User: My target is a rubrerythrin diiron-binding domain-containing protein from a Zixibacteria bacterium, and I have a 65-residue minibinder.

Target: MSDKDILTMILKDAIKVESDGYHFYKMAAEKTTDPKGKEIFESLASDEIEHMEALKKQYQLYQNEGKLDWQEKEFEKKSAFDPSSESPIFSDDFKERITDSHFEMTALSIGIMLEQNSIDFYRKSAEKSEDPQAKKLFSYLASWEGEHLRALIAQQNYLKEEYWTENRFFPSI

Starting design: QRRFSRRRLRRELDRLLPELEPYMPPHQVAIIREFIDVLAESGGDDLLRIIFDTLSRFVRRRRRQ

Predicted complex (target, then binder):
């Protein structure tokens, strides 16, 4: 399989990865009752759709001209997870009621798995790519999905002590 | 064709869920099944496929570790 064939397949798969993330987080936002939790999932969905559209542009450019031409700013949008600003977290009111909603805790768990899968995909895609611009792009996207993963784990940790203790899913010390 | 994919996705999810048991607390698989039922009620075939792909790759990744 040629290097051009490999990169074409990776770009198609990358678009699917971002599209799947978008649809999942959009659904999670629609079904989440807590306004702050909804904002979290909406922010993640927004990042995924922006990445998907930027990747579609790179796919088309690569098919037409045989090259990638991208900058980090095309993938970096305003994110709820900016460490220099107040990021949304699930509200304290919702935390007190988390025992009545398995949906949000499960959505966080599946989101974490989804981000772990995306990181694995982008890291392997960078490794397989011989094109320096492709390696940089996929390494950058792996790093971005790492930010998503850390944010989701932080939300889960914030909520799980109350959730798991009340629901007996978390082993106690 | 889409209807075929949905029925097959539900069967494949049913076969996949027990494979999660080594990697999570005992009741979490039941909660994931409940989550899937909610999505099947209000979501499209794309969401069920996304869940299947996510969980399947999670199992495969954990087996390689």
């Amino acid at each position: 399989m040629s290097d051009k064939d490999i990169l074409t397949m990776i770009l198609k798969d990358a678009i699917k990865v971002e599209s799947d993330g978008y649809h999942f987080y959009k659904m999670a936002a629609e079904k989440t009752t807590d306004p702050k939790g909804k904002e979290i999932f909406e922010s993640l969905a927004s990042d995924e759709i922006e990445h998907m559209e930027a990747l579609k542009k790179q796919y088309q450019l690569y098919q037409n001209e045989g090259k990638l031409d991208w900058q980090e700013k095309e993938f970096e949008k305003k994110s709820a997870f900016d460490p220099s600003s107040e990021s949304p977290i699930f509200s304290d009111d919702f935390k007190e009621r988390i025992t009545d909603s398995h949906f949000e805790m499960t959505a966080l768990s599946i989101g974490i798995m989804l981000e772990q899968n995306s990181i694995d995909f982008y890291r392997k895609s960078a490794e397989k790519s011989e094109d320096p611009q492709a390696k940089k792009l996929f390494s950058y996207l792996a790093s971005w999905e790492g930010e998503h993963l850390r944010a989701l784990i932080a939300q889960q940790n914030y909520l799980k002590e109350e959730y798991w203790t009340e629901n007996r899913f978390f082993p106690s010390i | 064709q889409r209807r075929f994919s949905r029925r097959r996705l539900r069967r494949e999810l049913d076969r996949l869920l027990p494979e999660l048991e080594p990697y999570m607390p005992p009741h979490q698989v039941a909660i994931i099944r409940e989550f899937i039922d909610v999505l099947a009620e209000s979501g499209g075939d794309d969401l069920l496929r996304i869940i299947f792909d996510t969980l399947s790759r999670f199992v495969r990744r954990r087996r390689r570790q």

How does the binder sit?

Model: Its second and third helices lie against a helical face of the target. On helix 2, binder Phe35 nestles among target Phe24, Phe103, Thr106, Ala107 and Ile110. On helix 3, binder Thr54, Leu55 and Phe58 gather around target Met113. All structures and binding effects here are computed and would need experiments to confirm them. The best design so far serves as the template for new mutations.

User: What do I31T, I32S and F35S do?

Model: The modelled interaction gets much weaker. Binder Ser35 keeps only target Thr106 from the ring's pocket, Thr31 loses target His102 and Phe169, and Ser32 stays peripheral. The binder shifts, probably because small polar side chains cannot replace the lost hydrophobic surface.

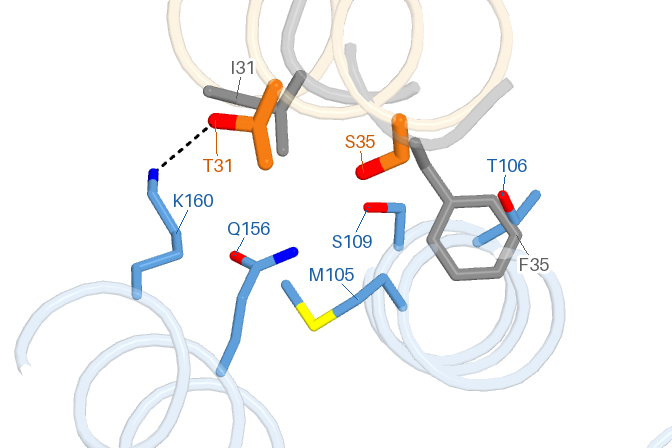
F35S and I31T near target Thr106 and Ser109, with the old binder overlaid on the new pose, old side chains gray, new ones orange and target residues blue. The close-ups each come from a single predicted structure, whose polar contacts are dashed; the text follows the consensus of the predictions, so the two can differ.

User: What about I31D, E41R and R61L?

Model: This design is predicted to bind better and becomes the template. Binder Leu61 trades arginine's hydrogen bonds to target Gln116 and Asn117 for packing against Asn117 and Asp120. Binder Asp31 only grazes the target and Arg41 has no lasting contact, while Gln28 gains a hydrogen bond to target Ser109. No single mutation can take the credit.

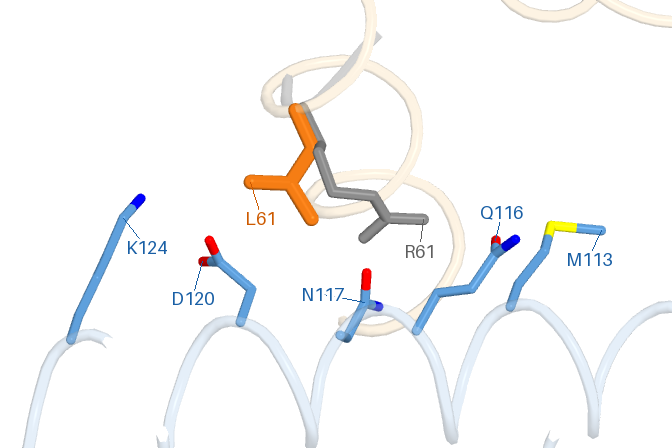
R61L beside target Gln116, Asn117 and Asp120.

User: And D31Y, R57F and L61R?

Model: Together they are predicted to be neutral, so the template stays. Binder Tyr31 meets target His102 and Tyr163, and Arg61 regains a hydrogen bond to target Asn117, but Phe57 gives up arginine's salt bridge to target Asp120. Gains and losses may cancel.

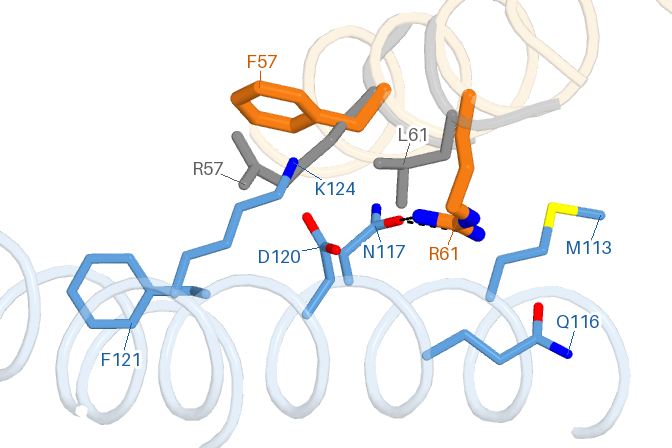
L61R and R57F near target Gln116, Asn117 and Asp120.

User: How do F35Y, L61V and R64E fare?

Model: They are predicted to be deleterious. Binder Tyr35 loses target Phe24, perhaps because its hydroxyl suits the nonpolar pocket poorly, and the shorter Val61 loses target Asn117. Binder Glu64 turns a like-charge pairing with target Lys124 into a salt bridge, which apparently cannot compensate.

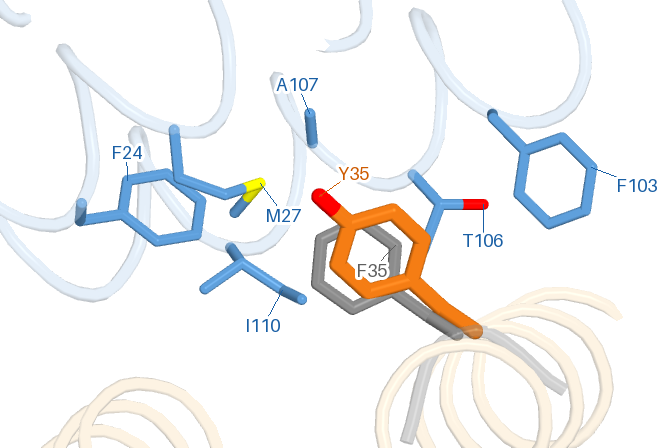
F35Y among target Phe24, Met27, Phe103 and Ile110.

User: What happens with Q1Y, D31Y and R62H?

Model: Predicted binding is essentially unchanged, and the template stays. Binder Tyr31 sits more fully against target His102, and His62 meets target Pro171, while position 1 has no stable contact. These added contacts seem to offer little.

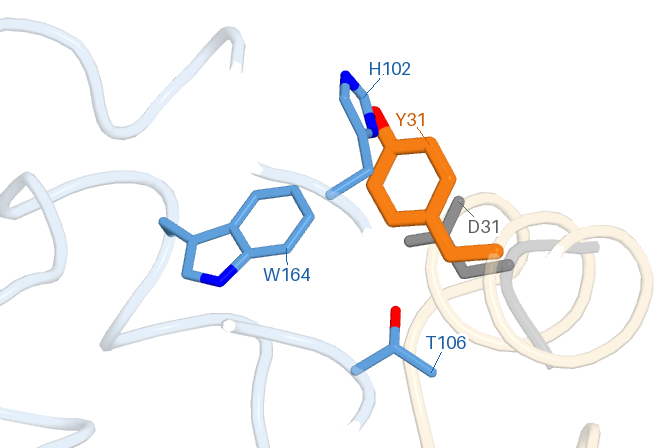
D31Y near target His102, Thr106 and Trp164.

User: And F35A, V38I and S42V?

Model: The design is predicted to bind far worse. Binder Ala35 reaches only target Thr106, likely leaving the pocket unfilled, and the pose shifts. Binder Val42 cannot make serine's hydrogen bond to target Lys31, and Ile38 adds no lasting contact.

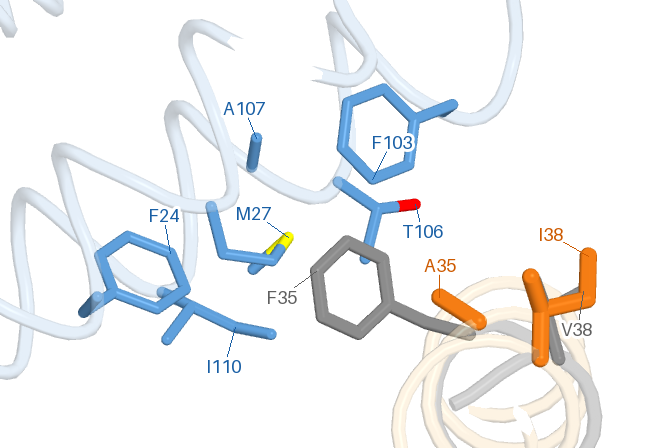
F35A and V38I with target Phe24, Phe103 and Thr106.

User: What do T54I, R57K and F58Y do?

Model: The modelled interaction gets stronger, making this the template. Binder Ile54 keeps threonine's contacts with target Met113, Leu114 and Asn117 and adds Ile110, plausibly a better match for this hydrophobic patch. Binder Tyr58 stays on target Met113 and gains a backbone hydrogen bond with Asn117, while Lys57 lacks the salt bridge to target Asp120. Their separate contributions are unresolved.

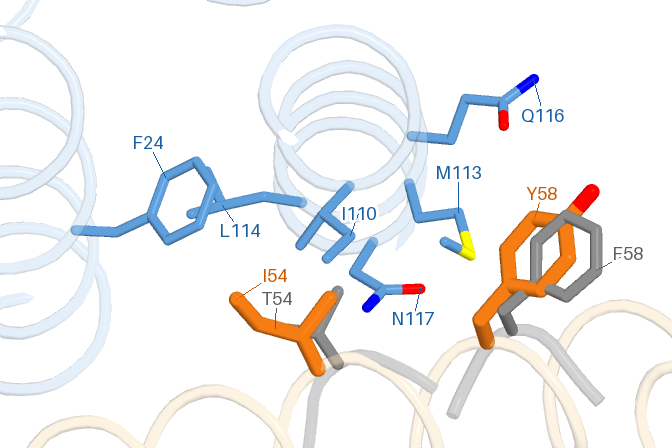
T54I and F58Y against target Ile110, Met113, Leu114 and Asn117.

User: How about F35M, L47A and I51L?

Model: These are predicted to be strongly deleterious. Binder Met35 loses target Phe24 and Met27, Ala47 also loses Met27, and Leu51 loses Phe24. All three withdraw from the same target helix, which may explain the large drop.

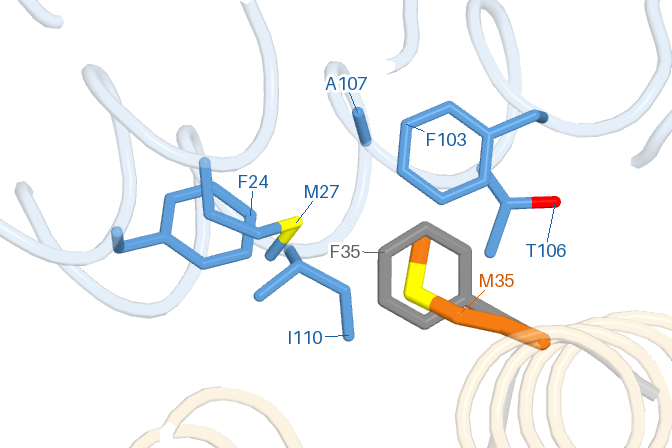
F35M among target Phe24, Met27 and Phe103.

User: And R41E, D53N and L55F?

Model: The modelled interaction weakens. Binder Asn53 removes a negative charge near target Asp20, Phe55 adds target Ile110, and position 41 remains unengaged. Binder Leu39 does lose target Lys31, but the contacts don't clearly explain the result.

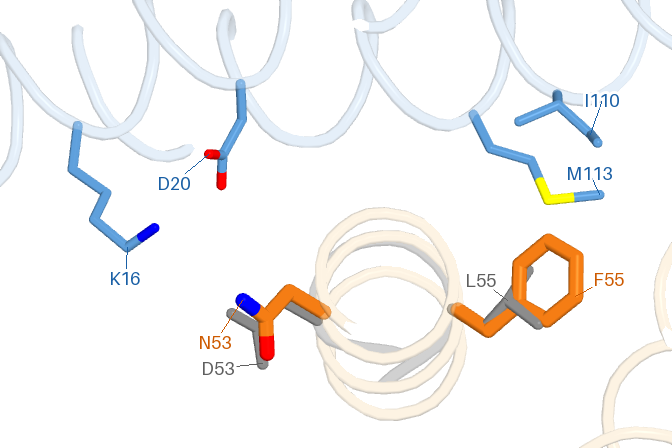
L55F and D53N near target Asp20, Ile110 and Met113.

User: What about R15D, F35M and K57R?

Model: This design is predicted to bind worse. Binder Met35 misses target Phe24, Met27 and Ile110, suggesting that a flexible chain fills the pocket less well than a ring. Binder Arg57 only brushes target Asn117, where lysine rested, and position 15 stays out of the interface.

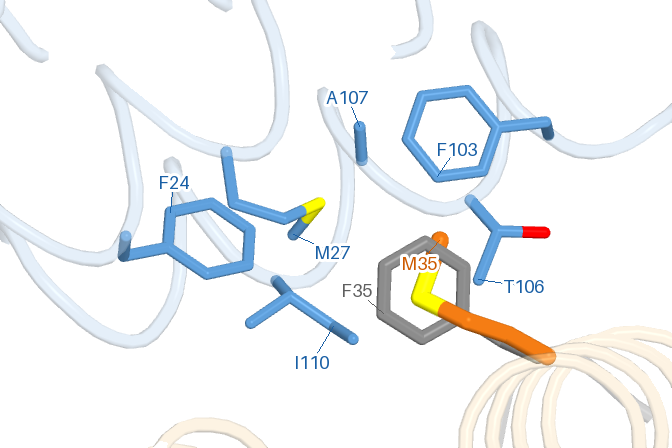
F35M with target Phe103, Thr106, Ala107 and Ile110.

User: What comes of I54W, L55F and Y58L?

Model: Predicted binding is far worse. The binder cannot be placed reliably, so its new contacts are unknown. All three original residues lean on target Met113, and tryptophan may be too bulky there.

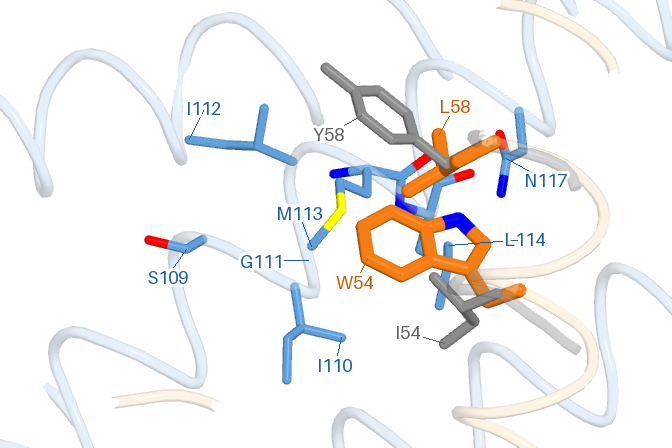
I54W and Y58L overlaid on the template's pose near target Met113 and Asn117.

User: And F35V, D53Q and I54A?

Model: The modelled interaction becomes much weaker. In a different pose, binder Val35 loses target Phe103, Thr106 and Ala107, Ala54 retains only target Met113, and Gln53 has no regular partner. Shrinking two central hydrophobic residues probably removes too much packing.

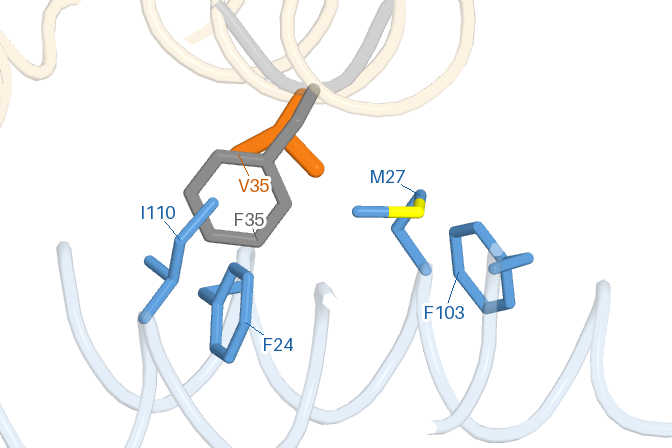
F35V near target Phe24, Met27 and Ile110, with the old binder overlaid on the new pose.

User: How do Q28E, F35M and I50T fare?

Model: They are predicted to be highly deleterious. Binder Met35 again misses target Phe24, Met27 and Ile110, and Glu28 loses the hydrogen bond to target Ser109. Binder Thr50 keeps target Asp20 and adds Phe24, seemingly too little to offset this.

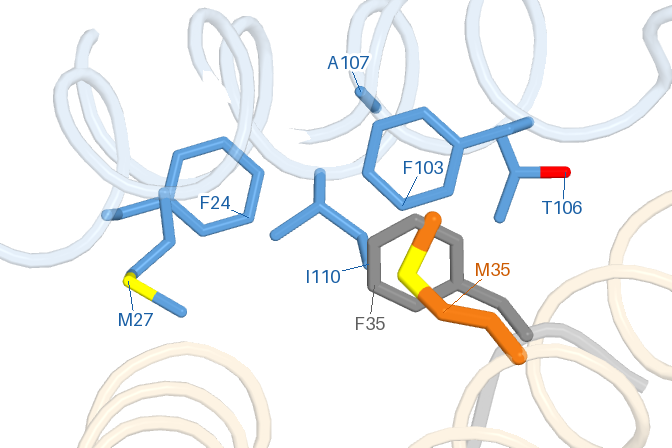
F35M beside target Phe24, Met27 and Ile110.

User: What about F35R, D53L and L55T?

Model: The design is predicted to bind worse. It adopts another pose, with binder Arg35 against target Thr106 and Ser109, presumably because a charge is costly to bury in the pocket. Binder Thr55 has only a glancing contact with target Met113, and Leu53 finds no partner.

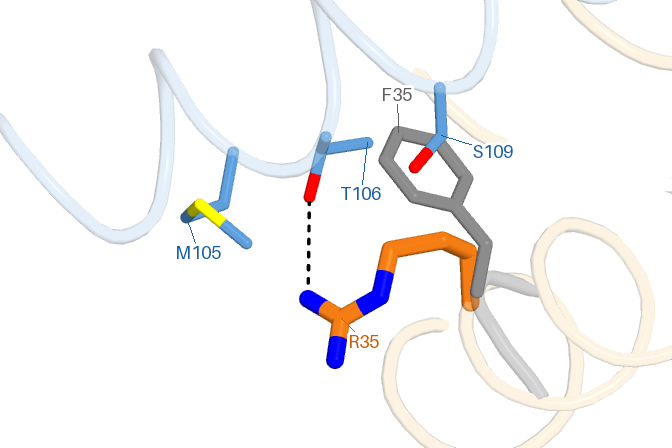
F35R near target Thr106 and Ser109, with the old binder overlaid on the new pose.

User: And P25M, Q28T and L47Y?

Model: The predicted effect is neutral, leaving the template in place. Binder Tyr47 keeps target Met27 and adds His23, possibly balancing the hydrogen bond to target Ser109 that Thr28 loses. Binder Met25, in a loop, makes no lasting contact.

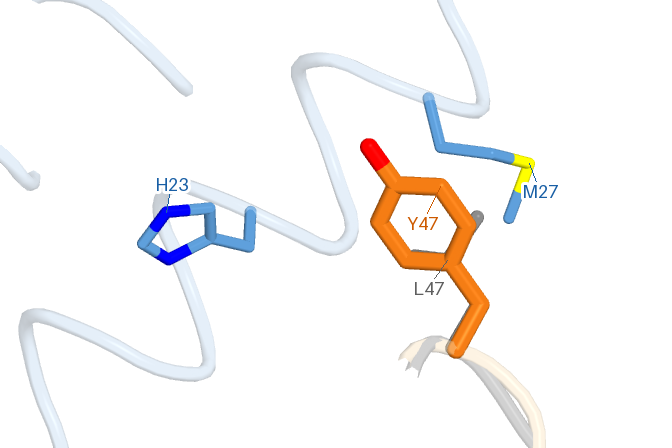
L47Y beside target His23 and Met27.

User: What do I32K, D53Y and Y58N do?

Model: The modelled interaction gets far weaker, and no dependable pose emerges. Judging from the template, binder Lys32 would bring a charge near target Ile110 and Met113, Tyr53 would add bulk near target Asp20, and Asn58 would remove a ring from Met113. Any of these could contribute.

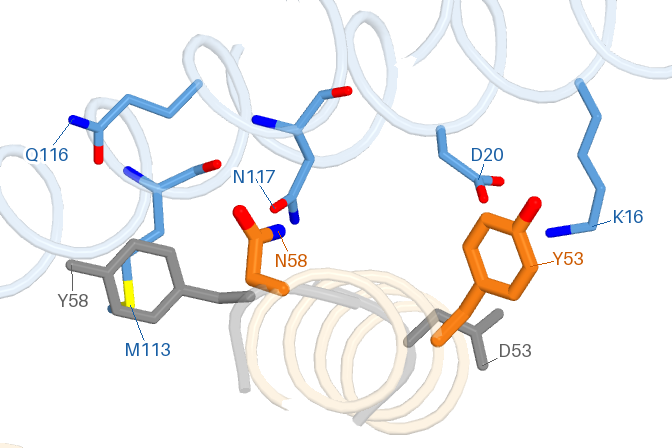
Y58N and D53Y overlaid on the template's pose near target Asp20, Met113 and Asn117.

User: How about D53Q, L55Y and L61Y?

Model: This design is predicted to bind much worse, and its placement is uncertain. In the template, binder Asp53 lies near target Asp20, Leu55 against target Met113, and Leu61 against target Gln116 and Asp120. The larger tyrosines might crowd this face.

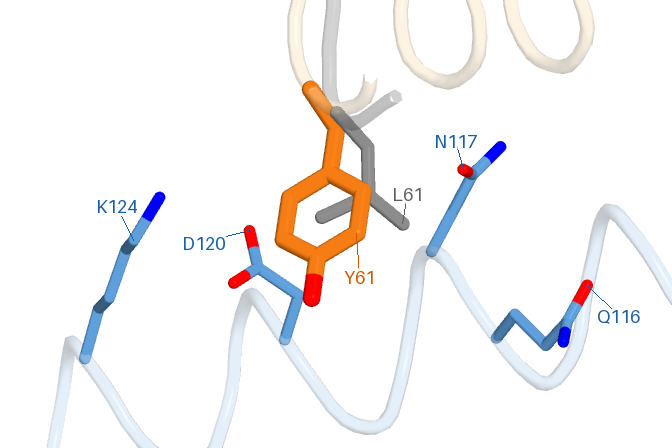
L61Y overlaid on the template's pose near target Gln116 and Asp120.

User: And F35T, L39M and S42G?

Model: The combination is predicted to be strongly deleterious. Binder Thr35 holds only target Thr106, position 39 moves from target Met27 and Lys31 to His102 and Phe103, and Gly42 loses a faint contact with Lys31. Losing the ring probably lets the binder slide.

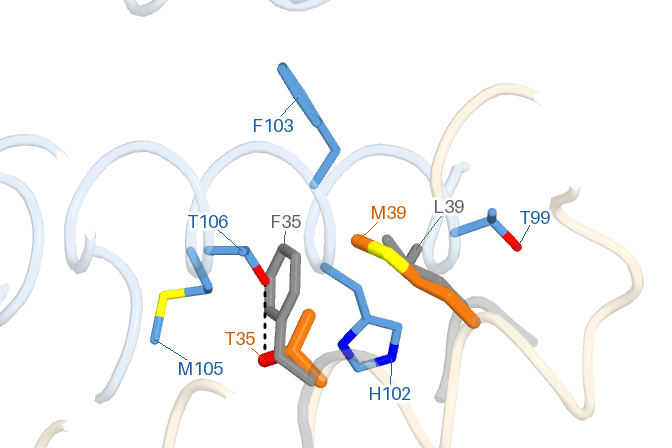
F35T and L39M near target His102, Phe103 and Thr106, with the old binder overlaid on the new pose.

User: What happens with I50W, I51L and I54L?

Model: Predicted binding gets much weaker. As the pose shifts, binder Trp50 leaves target Asp20, Leu51 loses target Phe24, and Leu54 keeps only target Met113. All remain hydrophobic, so size and branching likely matter.

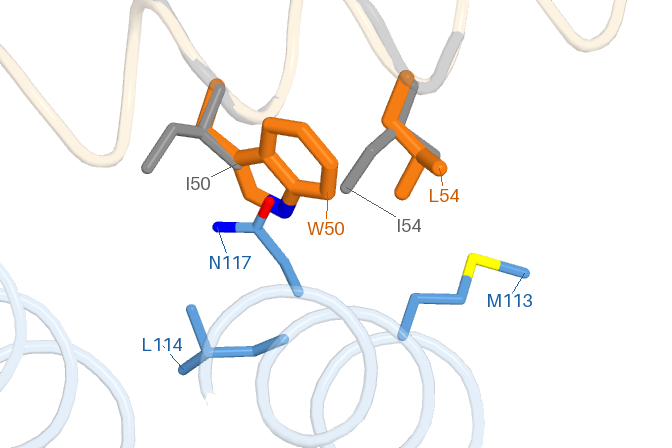
I54L and I50W near target Met113, Leu114 and Asn117, with the old binder overlaid on the new pose.

User: Which design is best overall, and what does this target want?

Model: The best carries I31D, E41R and R61L together with T54I, R57K and F58Y. It is predicted to bind far better than the start, with a confidently modelled interface.

Final design: QRRFSRRRLRRELDRLLPELEPYMPPHQVADIREFIDVLARSGGDDLLRIIFDILSKYVRLRRRQ

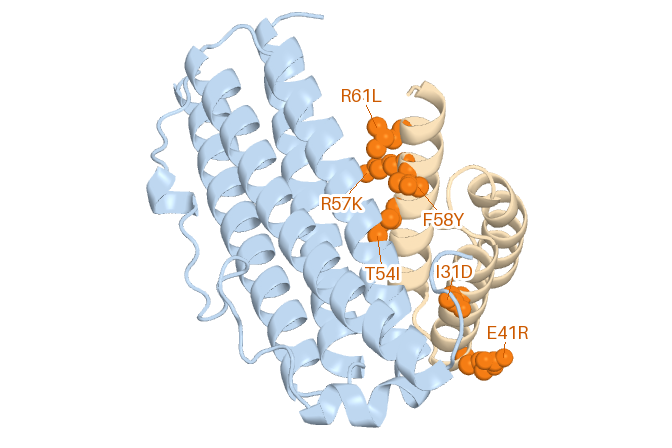
The final complex, with the target pale blue, the binder pale orange and mutated side chains as orange spheres.

The predictions favor phenylalanine at binder position 35, spanning the target pocket from Phe24 and Met27 to Phe103 and Ile110. Every design replacing it fares worse, though always alongside other mutations. On binder helix 3, they favor Ile54, Leu55 and an aromatic residue at 58 around target Met113, with Leu61 beside target Asp120. Binder Leu39, Leu47 and Ile51 cover target Met27 and Phe24, and Gln28 supplies a hydrogen bond to target Ser109.

Binder positions 31 and 62 appear more forgiving. The predictions disfavor combinations that shrink the central hydrophobic residues, put a charge among them or crowd helix 3 with larger rings at 50, 54 or 55, and better charge pairing at the edge does not rescue them.